Shaping a nanobody interface against a bacterial NIPSNAP domain

The target is a bacterial NIPSNAP domain-containing protein: MDKKIIEILQYELKAATGKEFHRIMTEISVPLHEKTGIDVISYGNSLHNSDSYYLIRAFSDFDEMNNILTAFYSSDSWINGPKIEIIEKINKSMKSIIALPNVSIDALRRSGYIVGGKNYISV

The starting binder is a nanobody (VHH): QLQLVESGGGLVQAGGSLRLSCTASGSVNDMGWFRQGPGKEREFVAYIIFSNGNTYYADSVKGRFTISRDNAKNTLYLQMNSLKSEDTAVYYCAADRDYDPYGELVWGKGTRVTVSS

The predicted pose of the binder on its target:
């Protein structure tokens, strides 16, 4: 069965920064991930609180995750790009790592595009 | 394990100055200062990237606070001038060992700054 590991990141952001954090993610951080070959499955503000934010990334295994993330976060593009704006907005972070089959990952990817676009559903 | 030791906190009158220090026990990539005031969330104060020397400040402290480092002593400084009562907080040194801002920063225990009117 084709599986990947999924890193689920959750952030508590500084009050009233969720909209700007999402702009940085959409315009800068996620494009940089994609250029590095990091598979961003879904990301966005939580429906219950725009200052709660999630990021879901996929990797083939832990070795790939450690290697590609180390290279990405030590890069000049990250350090001289969005790093400081992101640091100043994150109050807390938590992560969980799970394994999912590729079909489940693809379903998450499609759902994230619908929810993260102009079809966002308020709670 | 990496440890951060802060010093320089205390009681100061409004308009006064203080200099905070933070010594790291090992190698770090960048460091900064955060603070938590009474009944408030922890907030960003200042940050320095070691590889290029660039510094960053919260709007509330620009022009009053200066972050610097002494590479020979592995020590981070925060010079705080024109202090206001709003600057009363516990100040935390933070360091990034892994370049990953989404991961865990290493935190000091904090040093208290009280600005009296």
């Amino acid at each position: 069965m084709d599986k990947k590991i999924i890193e689920i990141l959750q952030y508590e952001l500084k009050a009233a920064t969720g909209k700007e954090f999402h702009r940085i993610m959409t315009e800068i951080s996620v494009p940089l991930h994609e250029k590095t070959g990091i598979d961003v499955i879904s990301y966005g503000n939580s429906l219950h609180n725009s200052d709660s934010y999630y990021l879901i990334r996929a990797f083939s295994d832990f070795d790939e995750m450690n290697n590609i993330l180390t290279a990405f976060y030590s890069s000049d593009s990250w350090i001289n790009g969005p790093k400081i704006e992101i640091i100043e907005k994150i109050n807390k972070s938590m992560k969980s790592i799970i394994a999912l089959p590729n079909v489940s990952i693809d379903a998450l990817r499609r759902s994230g595009y619908i929810v993260g676009g102009k079809n966002y559903i308020s709670v | 394990q990496l440890q951060l030791v802060e010093s320089g906190g205390g009681l100061v009158q409004a308009g006064g100055s203080l200099r905070l220090s933070c010594t790291a026990s090992g190698s770090v990539n960048d460091m900064g200062w955060f603070r938590q005031g009474p009944g408030k969330e922890r907030e960003f104060v200042a940050y320095i990237i070691f590889s290029n020397g660039n510094t960053y400040y919260a709007d509330s402290v620009k022009g009053r606070f200066t972050i610097s480092r002494d590479n020979a002593k592995n020590t981070l400084y925060l010079q705080m001038n024109s202090l206001k009562s709003e600057d009363t907080a516990v100040y935390y040194c933070a360091a990034d060992r892994d370049y990953d801002p989404y991961g865990e920063l290493v935190w000091g225990k904090g040093t208290r700054v009280t600005v009296s009117s």

The site is mostly helical. In the starting complex, binder Phe34, Tyr47, Ile49 and Tyr56 cover a hydrophobic surface formed by target Ile79, Ile84 and Ile87, while binder Asp30 and Asp96 form salt bridges with target Lys83. Residues are numbered sequentially along each chain, without an antibody scheme.

All structures here are modelled, and their binding is predicted rather than measured. Each step makes substitutions in the template, the best design so far, and is compared with it.

Step 1 is Ser51Trp + Tyr99Leu + Tyr102Leu. Binder Ser51 has no steady partner, Tyr99 rests on target Tyr73 and Ser74, and binder Tyr102 grazes target Leu9, Tyr11 and Tyr73. Predicted affinity decreases sharply. The variant cannot be placed reliably on the target, so no new contacts are available to explain the loss.

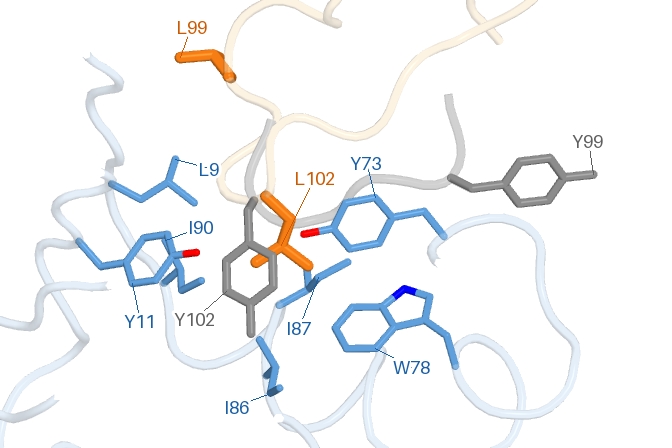
Tyr102Leu and Tyr99Leu, with old side chains gray, new ones orange, and target residues including Tyr11, Tyr73 and Trp78 blue. Each close-up shows one of several predicted models, with close polar atoms joined by dashes; some don't hold up in repeat predictions, and the text doesn't count them.

Step 2 tries Ile49Val + Tyr99Leu + Tyr102Phe, changing the same two tyrosines and the isoleucine that lies against target Ile79. Computed binding goes down. The binding geometry is again uncertain, though shortening two side chains that already touch the target may cost packing.

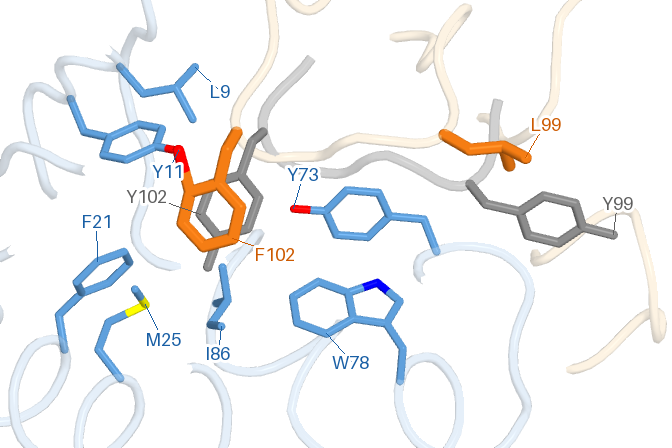
Tyr102Phe and Tyr99Leu with target Tyr11, Phe21, Tyr73 and Trp78.

In step 3, Asn52Leu + Asp100Ile replaces an asparagine hydrogen-bonded to target Asn80 and an aspartate that brushes target Tyr73. The variant is inferior by the score and has no dependable pose. Leucine's side chain cannot make that hydrogen bond, which may contribute.

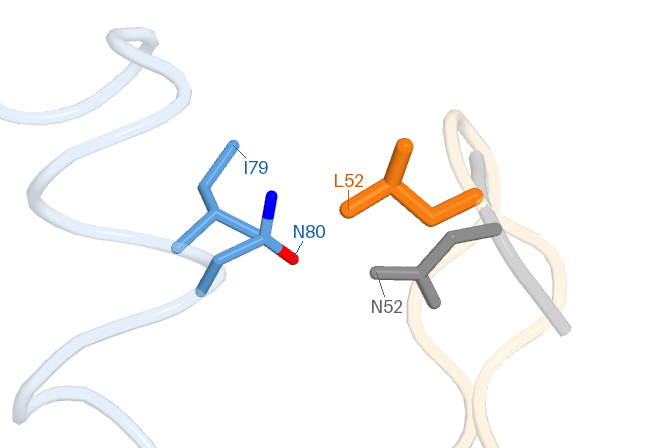
Asn52Leu beside target Ile79 and Asn80.

Step 4 combines Asn52Tyr + Tyr56Leu + Pro101Leu. The original residues, respectively, bond to target Asn80, cover target Ile84 and lightly touch target Tyr73. This is expected to be a much weaker binder. No trustworthy complex emerges, and the loss cannot be assigned to any one substitution.

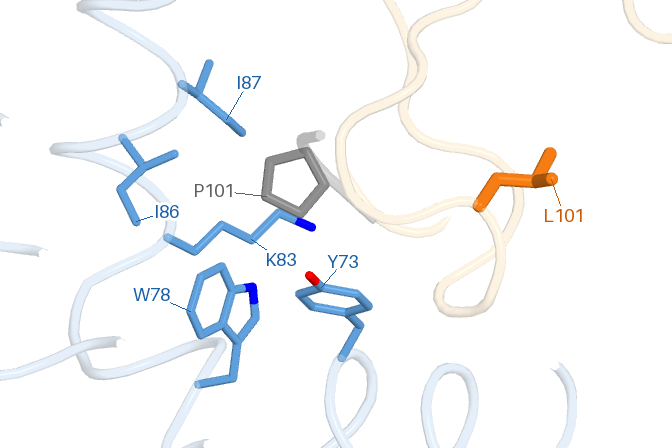
Pro101Leu laid onto the template's pose, with target Tyr73, Trp78 and Ile86.

Step 5, Tyr47Pro + Asp96Arg, alters a ring lying across target Ile84 and Ile87 and an acid paired with target Lys83. Computed binding goes down steeply. Without a reliable pose, the reasons are chemical guesses: proline may distort the binder's strand, and arginine would put a positive charge near the target's lysine.

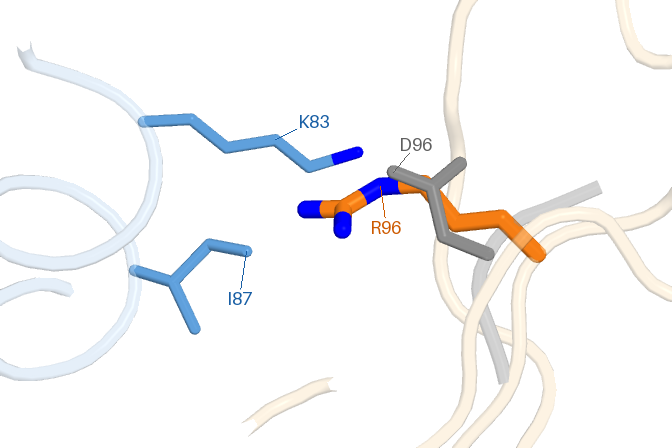
Asp96Arg laid onto the template's pose, with target Lys83 and Ile87.

Step 6 is Asp98Asn + Asp100Arg. Binder Asp98 has no lasting contact, and Asp100 only skims target Tyr73. Predicted affinity increases, and the variant becomes the template. Binder Asn98 remains unengaged, while Arg100 hydrogen-bonds to target Asn66, despite lying near the like charge of target Lys95. The longer reach may help, as may the removal of two negative charges from the loop.

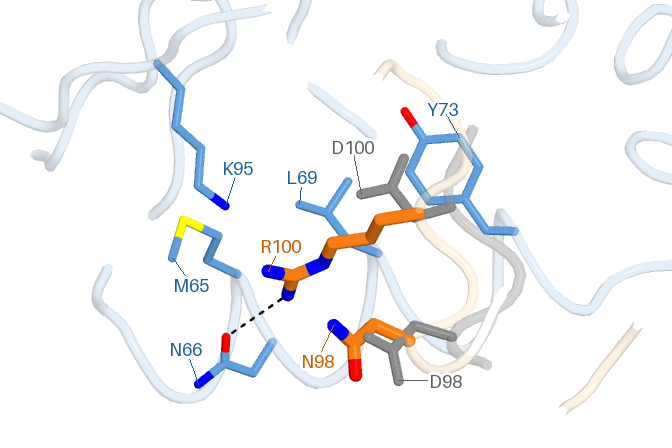
Asp100Arg and Asp98Asn with target Asn66, Tyr73 and Lys95.

Ile49Pro + Arg100Pro, step 7, replaces the residue against target Ile79 and the arginine bonded to target Asn66. The result is far inferior by the score, with no well-defined placement. Proline restricts the backbone and lacks an amide hydrogen, so it may disturb the binder's shape as well as these contacts.

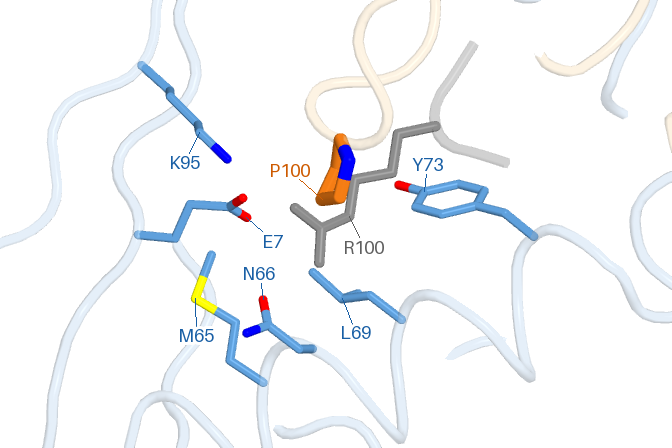
Arg100Pro with target Asn66, Leu69 and Lys95.

Step 8 makes Tyr99Asn + Arg100Ser + Tyr102Phe. In this template, binder Tyr99 lies on target Tyr73 and Ser74, the arginine bonds to target Asn66, and binder Tyr102 nestles among target Tyr11, Trp78, Ile86 and Ile90. Predicted affinity decreases. The new phenylalanine keeps its predecessor's partners and adds target Tyr73, but binder Asn99 disengages and Ser100 hardly reaches the target. Binder Asn54 also loses a hydrogen bond to target Asn80. These losses probably outweigh the added packing.

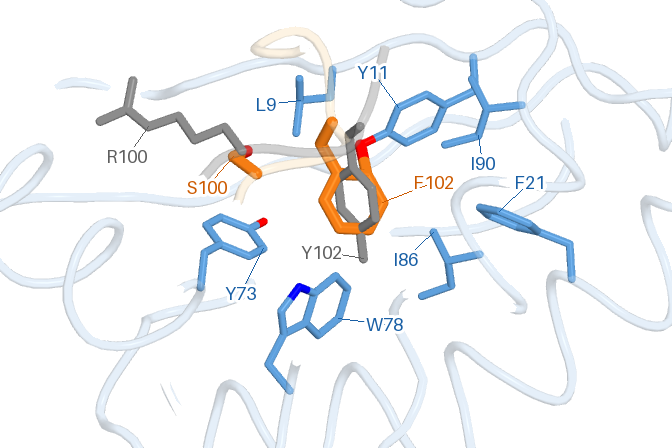
Tyr102Phe and Arg100Ser with target Tyr11, Tyr73, Trp78 and Ile86.

Step 9, Ser51Arg + Tyr102Val, changes the unengaged serine and that same nestled tyrosine. Computed binding goes up, and both substitutions are carried forward. Binder Arg51 forms a salt bridge with target Asp76 and a hydrogen bond to the backbone of target Ser74. The valine meets target Ile86, Ile87 and Ile90. The new polar anchor plausibly helps offset the loss of the bond between binder Asn54 and target Asn80, although neither substitution is tested alone.

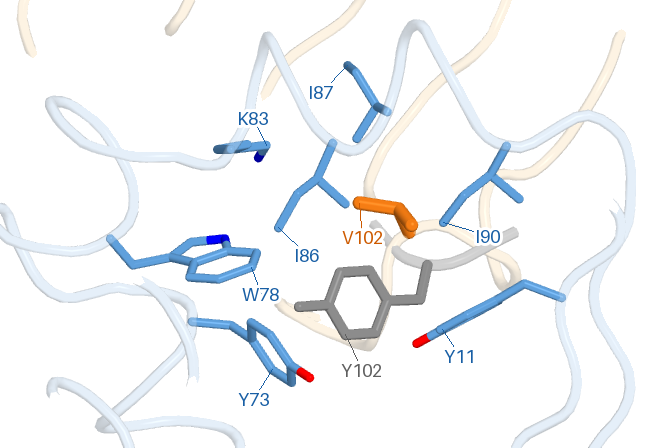
Tyr102Val among target Trp78, Ile86, Ile87 and Ile90.

Step 10 is Tyr99Leu + Val102Met + Gly103Ala. The tyrosine contacts target Tyr73 and Ser74, the valine sits against the isoleucines, and the glycine's backbone bonds to target Ser93. A weaker binder is expected. Leucine retains only target Ser74, methionine retains only target Ile90, and alanine loses the hydrogen bond. Hydrophobic character alone seems unable to replace a fitting shape.

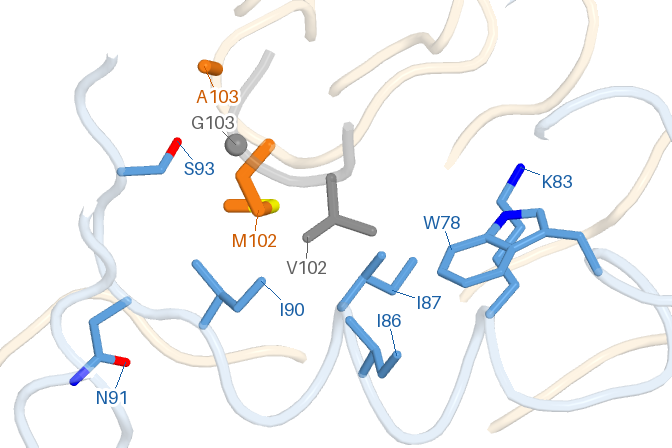
Val102Met and Gly103Ala with target Ile86, Ile90 and Ser93.

In step 11, Tyr56Met + Arg100Phe replaces the ring on target Ile84 and an arginine that now only brushes target Asn66, Leu69 and Tyr73. Computed binding goes down. Both new residues find partners: methionine meets target Ile84 and Glu85, and phenylalanine meets target Leu69, Thr70 and Tyr73. Binder Ile49 and Arg51 gain packing too. However, binder Pro101 leaves target Tyr73, binder Val102 leaves target Ile90, and binder Glu41 loses its bond to the backbone of target Ala15. This mixed exchange does not clearly explain the result.

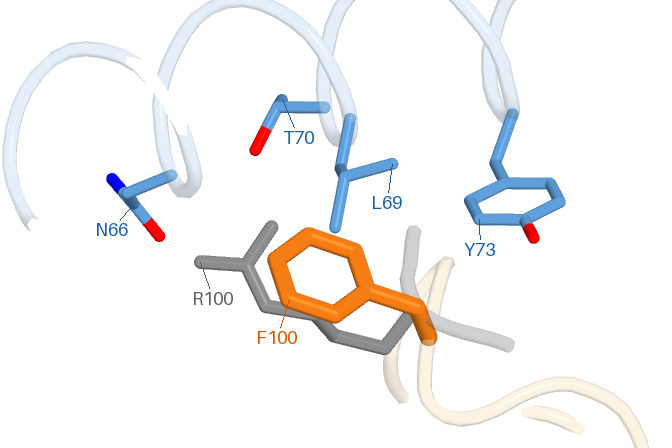
Arg100Phe with target Asn66, Leu69, Thr70 and Tyr73.

Step 12 tries Arg100Phe + Val102Phe + Glu104Asp. The arginine is loosely engaged, the valine contacts target Ile86, Ile87 and Ile90, and the glutamate pairs with target Lys95. The variant is superior by the score and becomes the template.

The pose shifts. Binder Phe100 takes over the isoleucine patch, Phe102 lies on target Leu69 and Tyr73, and binder Pro101 gains target Trp78. The salt bridge is lost, as is the bond from binder Gly103 to target Ser93. Broader hydrophobic coverage probably compensates. Arg100Phe finds different partners here than in step 11, a reminder that a substitution's role depends on its neighbours.

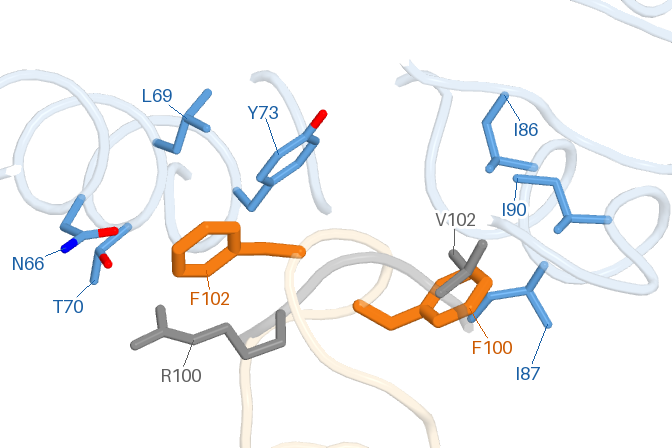
Val102Phe and Arg100Phe, the old binder laid onto the new pose, with target Leu69, Tyr73, Ile86 and Ile90.

Step 13 is Asn52Val + Tyr99Ser + Pro101Tyr. The asparagine bonds to target Asn80, the tyrosine spans target Thr70, Tyr73 and Ser74, and the proline touches target Tyr73 and Trp78. Predicted affinity decreases greatly. Valine makes only glancing contacts, serine has no steady partner, and the new tyrosine lies against target Lys95. In the shifted pose, binder Phe100 leaves the isoleucines, a loss that extra packing by binder Phe102 apparently cannot repair.

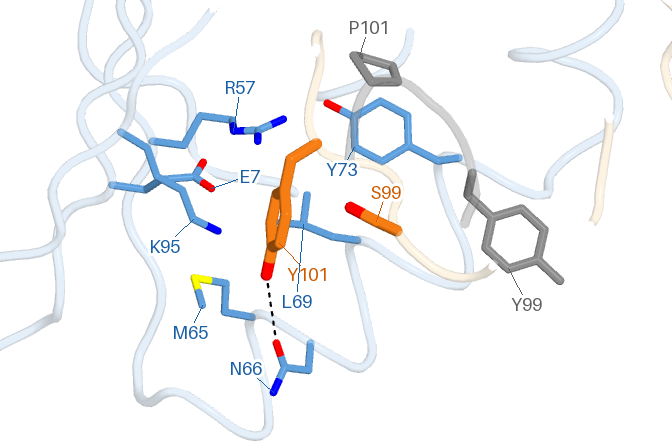
Pro101Tyr and Tyr99Ser with target Leu69, Tyr73 and Lys95.

Phe100Val + Pro101Ile, step 14, changes the ring on the isoleucine patch and the proline against target Tyr73 and Trp78. The variant is inferior by the score. The pose moves, taking valine to target Asn66 and Leu69 and leaving the new isoleucine just grazing target Lys95. Binder Phe102 trades target Leu69 for Trp78 and Ile86, and binder Phe34 loses target Ile87. The replaced pair may help hold the loop in position.

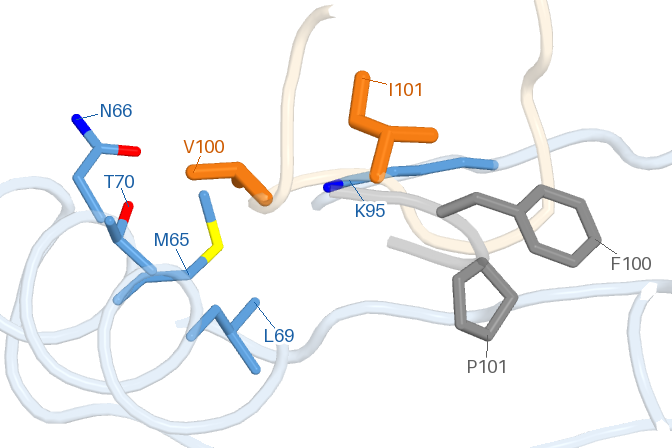
Phe100Val and Pro101Ile, the old binder laid onto the new pose, with target Asn66, Leu69 and Lys95.

Step 15, Tyr47Ile + Arg51Glu, replaces the ring on target Ile84 and Ile87 and the arginine linked to target Ser74 and Asp76. This is expected to be a far weaker binder. Its placement is unresolved, but repulsion between glutamate and target Asp76 is a plausible cause, as is the missing aromatic surface.

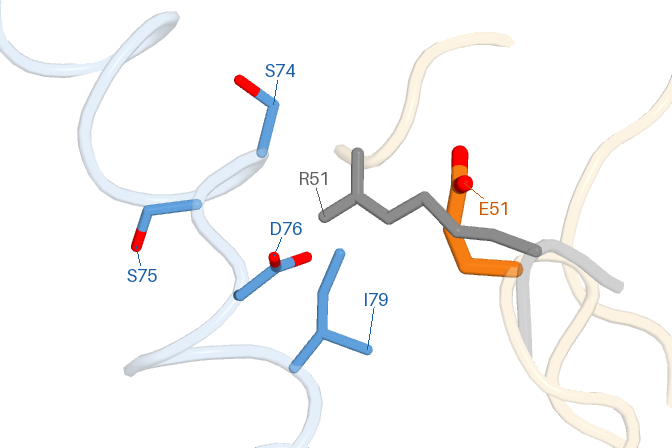
Arg51Glu laid onto the template's pose, with target Ser74 and Asp76.

Step 16 makes Arg51Lys + Phe100Ser, changing that same arginine and the ring on target Ile86, Ile87 and Ile90. Computed binding goes down markedly. Lysine preserves both the salt bridge and the hydrogen bond, whereas serine merely skims target Tyr73. As the pose shifts, binder Phe34, Phe44 and Tyr99 lose contacts, while binder Ile49 and Phe102 gain others. The missing ring is the likelier cause, though it is not isolated.

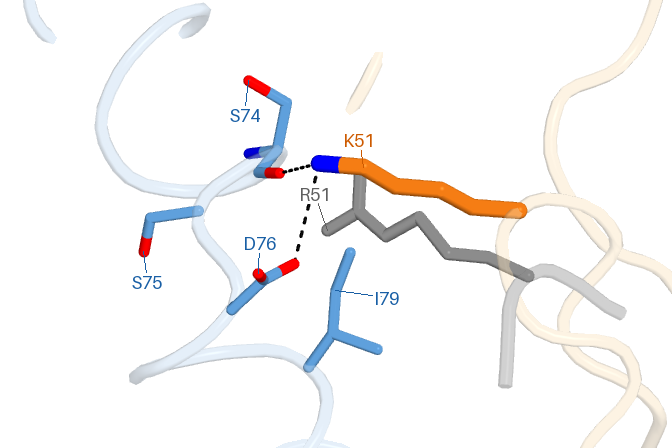
Arg51Lys with target Ser74, Asp76 and Ile79.

Step 17 is Asn52Gln + Tyr56Phe, at residues that bond to target Asn80 and cover target Ile84, respectively. Predicted affinity decreases sharply. Glutamine bonds to target Asp76 instead, binder Asn54 picks up target Asn80, and phenylalanine stays on target Ile84. These modest changes do not explain so large a loss.

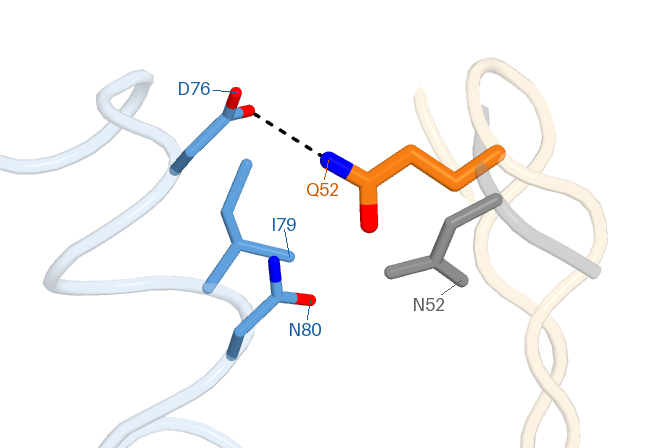
Asn52Gln with target Asp76, Ile79 and Asn80.

Step 18 combines Arg51Ile + Tyr99Asp + Phe100Ile. The arginine holds target Ser74 and Asp76, the tyrosine spans target Thr70, Tyr73 and Ser74, and the phenylalanine covers the isoleucine patch. By the score, the variant is far inferior. None of the new side chains engages firmly, the pose shifts, and binder Phe34, Pro101 and Phe102 each lose packing. Removing polar and hydrophobic anchors together probably unsettles the wider interface.

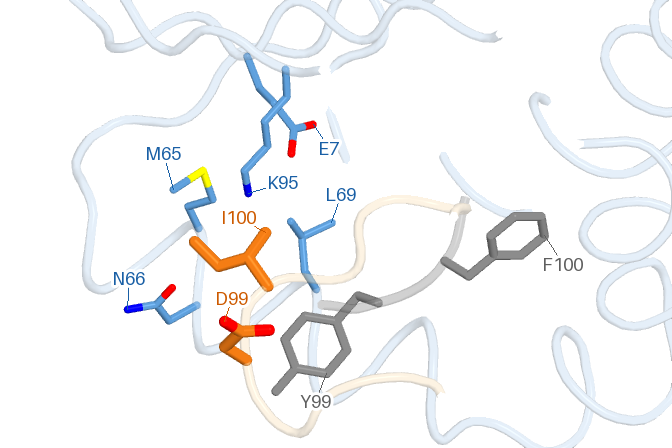
Phe100Ile and Tyr99Asp, the old binder laid onto the new pose, with target Asn66, Leu69 and Lys95.

The best design overall is the template from step 12: QLQLVESGGGLVQAGGSLRLSCTASGSVNDMGWFRQGPGKEREFVAYIIFRNGNTYYADSVKGRFTISRDNAKNTLYLQMNSLKSEDTAVYYCAADRNYFPFGDLVWGKGTRVTVSS

Relative to the start, it carries Ser51Arg + Asp98Asn + Asp100Phe + Tyr102Phe + Glu104Asp. It is expected to be a much stronger binder, although its modelled interface is only moderately confident.

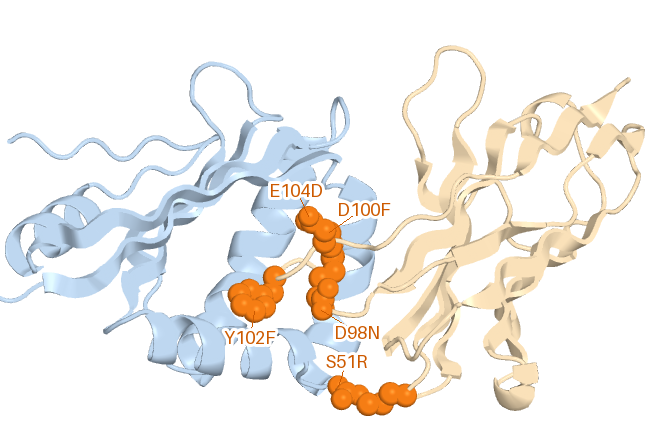
The whole final complex, with the target pale blue, the binder pale orange and side chains that differ from the start as orange spheres.

Against this target, the predictions favor broad hydrophobic coverage by the binder's long loop. Binder Tyr99 lies along target Thr70, Tyr73 and Ser74; binder Phe100 covers target Ile86, Ile87 and Ile90; binder Pro101 meets target Tyr73 and Trp78; and binder Phe102 rests on target Leu69 and Tyr73. These residues appear to work as a unit. Beside them, the binder's aromatic Phe34, Phe44, Tyr47 and Tyr56 cover the surface around target Ile84 and Ile87, and binder Ile49 meets target Ile79.

The predictions also favor matched polar partners: a positive side chain at binder position 51 for target Asp76, acids at binder positions 30 and 96 for target Lys83, binder Asn52 for target Asn80, and binder Glu41 for target Asn91 and the Ala15 backbone.

They disfavor reversing the charge at binder position 51 or 96, putting proline at 47, 49 or 100, shrinking Phe100, and replacing Asn52, Tyr56, Tyr99 or Pro101. Every variant with such a change has lower predicted affinity, but each carries other substitutions too, so these are patterns across combinations rather than isolated effects.